Student: This nanobody covers a helical surface on its target, a TIGR02391 family protein from Eubacteriales.

Target: MREDYYDAVFEAAKGLAERVRQITGLSSDGGELFQKAFAKGDPYLFFNSMQTDSEKSEFTGVKELLEAIFHLARNPAAHTPKINWRVEETKALDILTLISFAHKYLDECHRMPNK

Starting binder: QVQLQESGGGLVQAGGSLRLSCAASGSSLRLAAMGWYRQAPGKEREFVAGINYPGDTNYADSVKGRFTISRDNAKNTVYLQMNSLKPEDTAVYYCAVSKRGYFYPGAPPRGIVDYWGQGTQVTVSS

What is that surface like?

Tutor: It runs from a hydrophobic patch around target Y5, L93 and L96, under CDR1 and CDR2, to charged E11, K14, E18 and R19, under CDR3. Numbering is sequential along each chain, with no antibody scheme. All structures and outcomes here are computed predictions about the interface, not measurements.

Student: The first step is Y102→F with Y104→S, in CDR3. Would the binder lose grip?

Tutor: No, its predicted grip stays about the same. F102 packs against target S100 and H103 as the tyrosine did. S104 gives up target R19 and Q22 but hydrogen-bonds to D107. The starting sequence remains the working design.

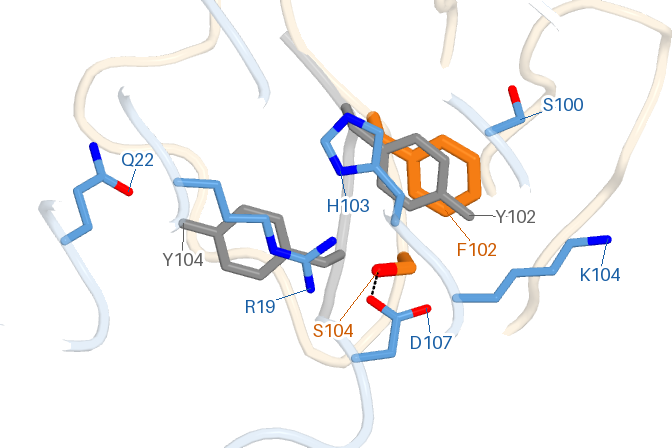
Y102→F and Y104→S near target R19, Q22, S100 and H103, with old side chains gray, new ones orange and target residues blue. Dashes in these pictures mark polar contacts in a single prediction; only those that persist from model to model count as bonds in the text.

Student: What is the consequence of Y104→W with P108→N, also in CDR3?

Tutor: Enhanced binding is predicted, and both carry forward. W104 still lies against target R19, while N108 takes over hydrogen bonding to Q22 through a backbone contact. A broad indole suits arginine's flat, charged end, but either change could be responsible.

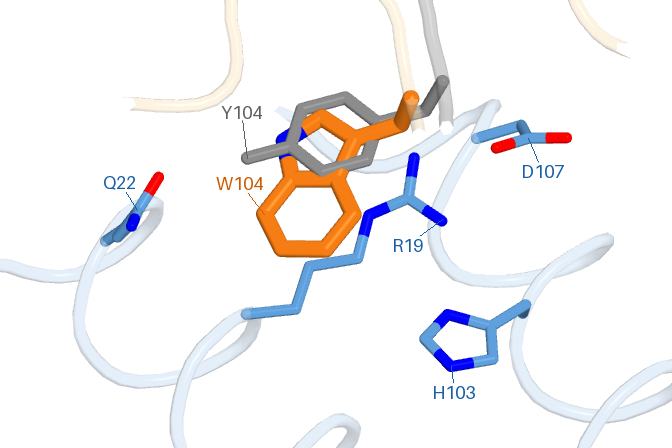
Y104→W beside target R19, Q22, H103 and D107.

Student: Is binding lower or higher after Y53→M in CDR2 with R100→E in CDR3?

Tutor: Lower, in the prediction, so we keep neither. M53 holds target L93 and adds L96. Binder R100 formed a salt bridge with target E11, whereas glutamate puts acid beside acid. That repulsion is the likelier cause, though it is not isolated.

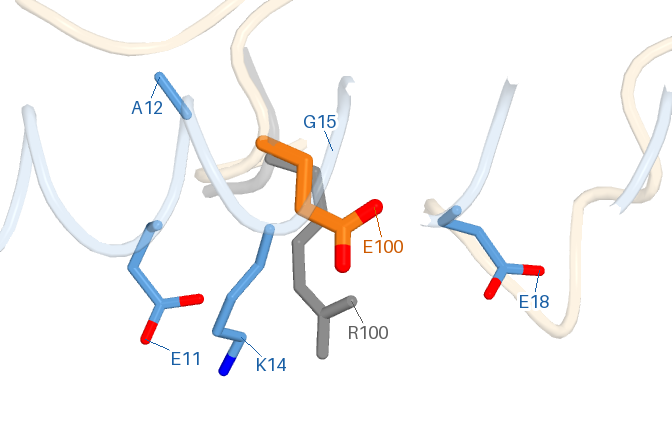
R100→E near target E11, K14, G15 and E18.

Student: Stronger or weaker with P54→F, in CDR2?

Tutor: Stronger, as modelled, and it joins the working design. Proline only grazed the target, while phenylalanine rests on target L96 and T97. This lone change probably works by burying more nonpolar surface.

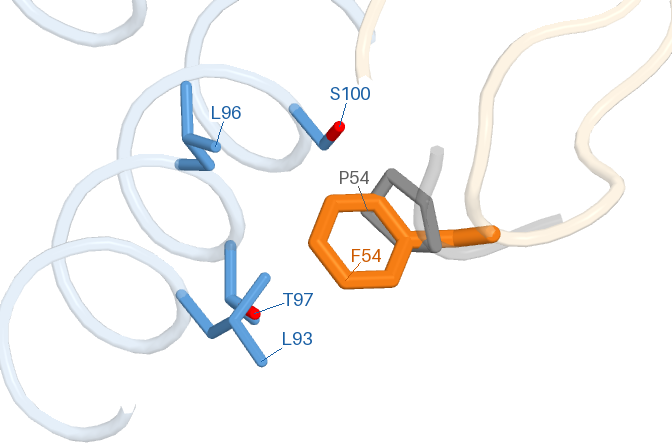
P54→F beside target L93, L96, T97 and S100.

Student: Suppose the next step is L29→F in CDR1 with W104→S. What happens?

Tutor: Predicted binding falls sharply, and both are dropped. Neither residue at binder 29 makes steady contact, and S104 hardly reaches target R19. Losing the indole probably matters, although F29 could disturb its loop. Serine was tolerated earlier, but it then replaced tyrosine and came with Y102→F.

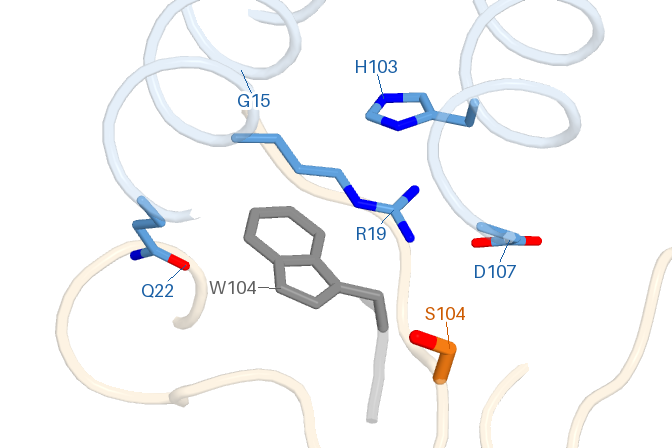
W104→S near target R19, Q22 and H103.

Student: Would S27→T with S28→G, in CDR1, loosen the grip?

Tutor: No, the modelled grip is about unchanged, so the working design stands. Binder 27 has no steady contact either way, and S28 merely brushed target E3, leaving little to lose.

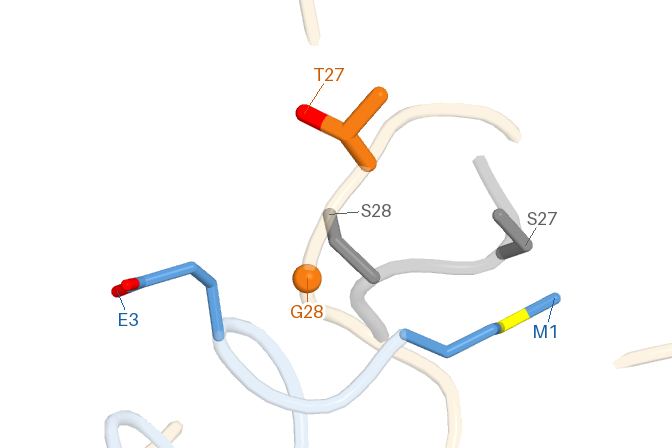
S27→T and S28→G near target M1 and E3.

Student: Sum up K99→R with W104→Y, in CDR3.

Tutor: Reduced binding is predicted, so neither stays. R99 packs on target E11 as lysine did. Y104 keeps target R19 and hydrogen-bonds to Q22, but binder N108 loses its bond to Q22 and R100 its packing on E11. The smaller ring may contribute, though the changes cannot be separated.

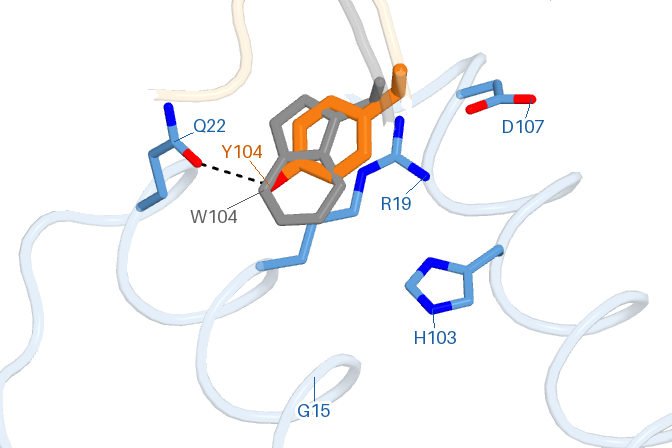
W104→Y beside target R19, Q22 and H103.

Student: Lower or higher after S27→Y with W104→D?

Tutor: Much lower, by prediction, and both are discarded. Y27 finds no steady contact. D104 trades packing on target R19 for a salt bridge, and CDR2 contacts shift too. An exposed charge pair may be a poor substitute for a broad ring.

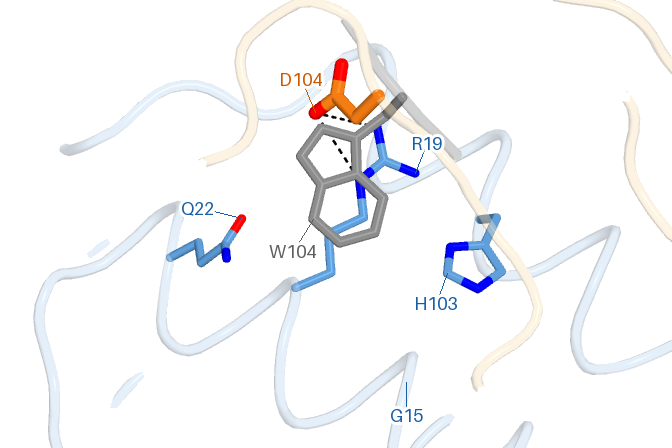
W104→D near target G15, R19, Q22 and H103.

Student: Stronger or weaker with D56→E in CDR2 plus Y102→F?

Tutor: Stronger in the model, and both carry forward. The longer E56 keeps the salt bridge to target K104 and hydrogen-bonds to target S100, which binder N52 releases. Y102 touched target H103 and bonded to D107. Without the hydroxyl, F102 settles against A12, I99, S100 and H103, a site that seems to suit a nonpolar ring. The credit belongs to the pair.

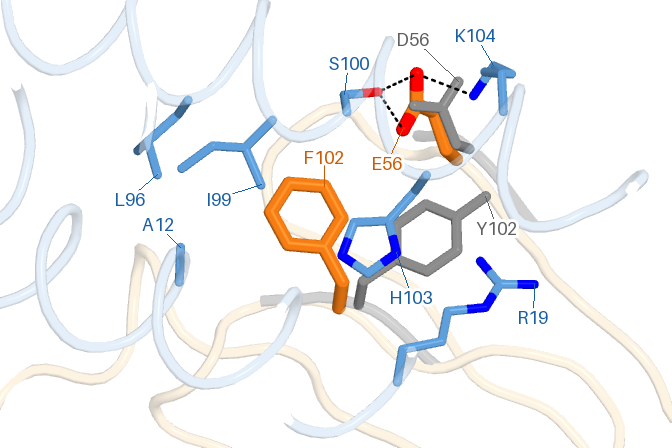
D56→E and Y102→F near target A12, I99, S100, H103 and K104.

Student: What happens if we introduce F102→Q and W104→R?

Tutor: Computed binding decreases greatly, so we keep the rings. Q102 hydrogen-bonds to target S100 but abandons A12 and I99. R104 forms a salt bridge with target D107, yet places positive charge beside R19. The new polar bonds apparently cannot offset the lost packing and the repulsion.

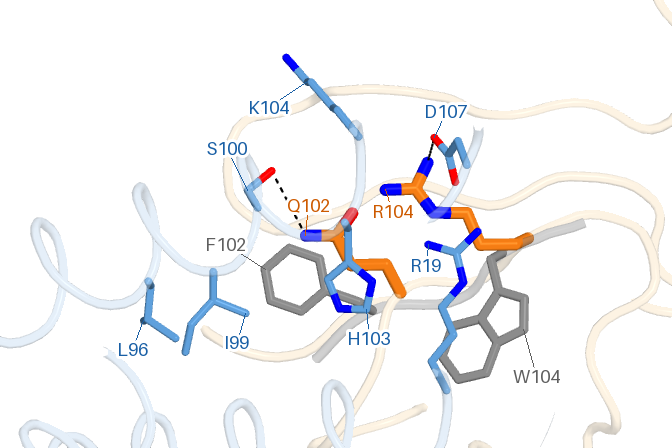
F102→Q and W104→R near target R19, I99, S100, H103 and D107.

Student: Would R100→N alone cost grip?

Tutor: Yes, the predicted grip loosens, and arginine stays. It lay along target E11, K14 and G15 and paired with E11's charge, while asparagine reaches only G15. Binder K99 picks up a salt bridge to E11, evidently not enough. Length and positive charge both seem useful, despite target K14 nearby.

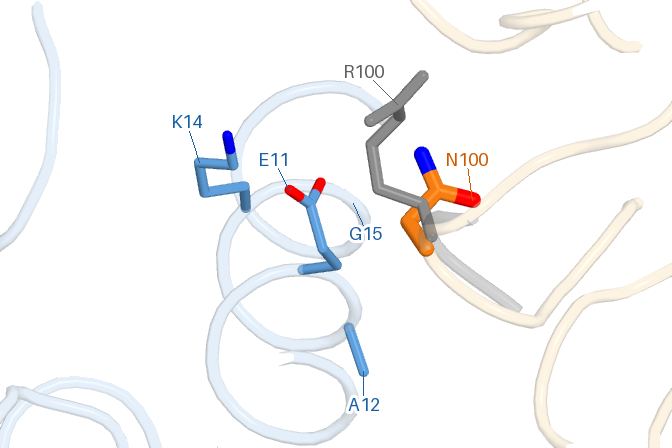
R100→N near target E11, K14 and G15.

Student: What is the consequence of A107→G, in CDR3?

Tutor: Reduced binding, as computed, so alanine stays. Both residues only graze target Q22. Binder W104 gains contacts with target E18 and Q22, while binder I112 loses E18. Those contacts do not clearly explain the drop; glycine may make the loop too flexible.

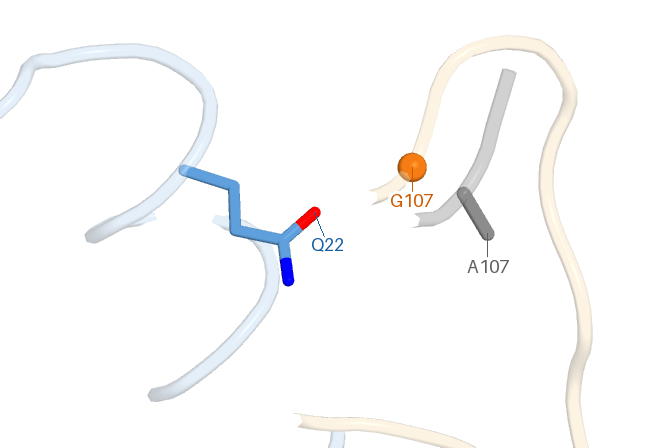
A107→G beside target Q22.

Student: Lower or higher after G111→S, further along CDR3?

Tutor: Predicted binding is lower, and glycine is retained. Glycine scarcely met target E18, whereas serine packs against it and forms a hydrogen bond. However, binder I112 loses E18, F102 loses target S100, and R30 stops packing on target Y5. The added side chain may shift how the binder sits.

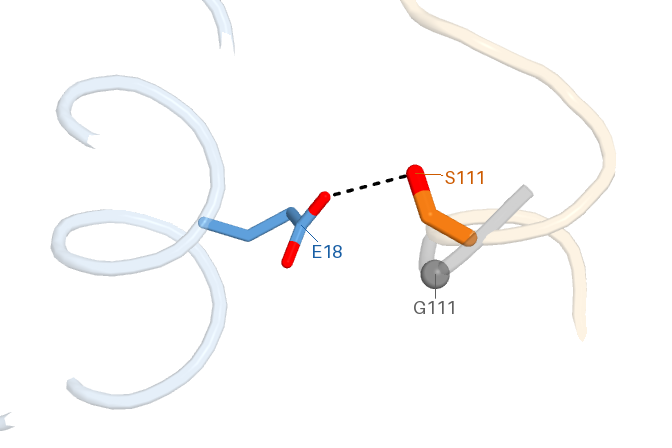
G111→S beside target E18.

Student: Stronger or weaker with L31→F and A32→S, in CDR1?

Tutor: Neither; they are predicted about equal, and the working design stands. F31 covers target Y5, A8 and L96 as leucine did, adding D4. Binder 32 makes no steady contact. Leucine seems large enough already.

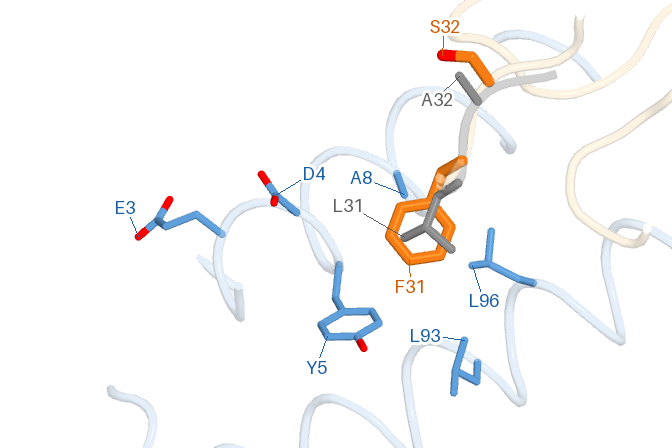
L31→F and A32→S near target D4, Y5, A8 and L96.

Student: Suppose this step is just F102→T. What happens?

Tutor: Modelled binding decreases, so phenylalanine stays. Threonine keeps target H103 but loses A12, I99 and S100. With nothing else changed, this suggests the site needs a large nonpolar side chain.

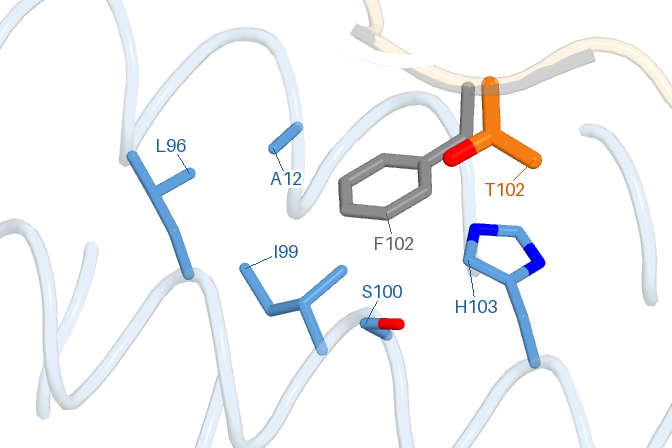
F102→T near target A12, I99, S100 and H103.

Student: Would R30→E in CDR1 with K99→R weaken the grip?

Tutor: Yes, the predicted grip loosens greatly, and neither is kept. Binder R30 packed on and hydrogen-bonded to target Y5, and K99 touched E11. The variant cannot be placed reliably, so its contacts are unknown. Glutamate may be repelled by nearby target acids such as E89, but K99→R also appeared in an earlier setback.

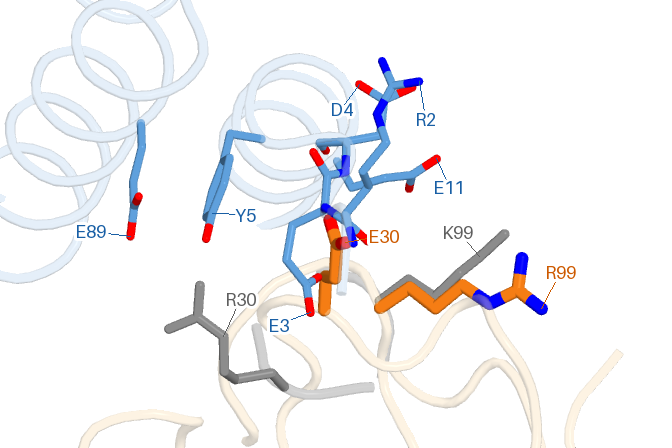
R30→E and K99→R, laid onto the earlier design's pose, near target E3, D4, Y5, E11 and E89.

Student: Which design is best overall?

Tutor: The one carrying P54→F, D56→E, Y102→F, Y104→W and P108→N. It is predicted to bind far better than the start, with a confidently modelled interface.

Final binder: QVQLQESGGGLVQAGGSLRLSCAASGSSLRLAAMGWYRQAPGKEREFVAGINYFGETNYADSVKGRFTISRDNAKNTVYLQMNSLKPEDTAVYYCAVSKRGFFWPGANPRGIVDYWGQGTQVTVSS

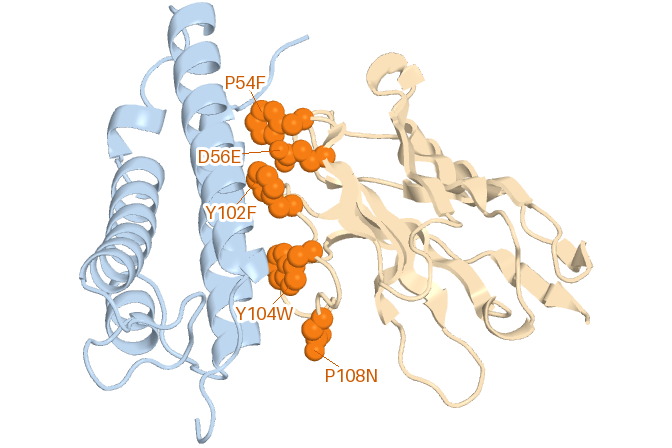
The final complex, with the target pale blue, the binder pale orange and side chains that differ from the start as orange spheres.

Student: So what does this target want from a binder?

Tutor: The predictions favor broad packing: phenylalanine at binder 54 over target L96 and T97, phenylalanine at 102 against target A12, I99 and H103, and leucine or phenylalanine at 31. They also favor tryptophan at 104 against target R19, though it was never changed alone.

Around those, they favor arginine at binder 100 facing target E11, and support arginine at 30 by target Y5, glutamate at 56 by target K104, and asparagine at 108 by target Q22, on evidence from paired changes.

They argue against acids at binder 30 or 100, small or polar replacements for F102 and W104, and disturbing A107 or G111. A new hydrogen bond or salt bridge did not predict better binding when the packing around it was lost.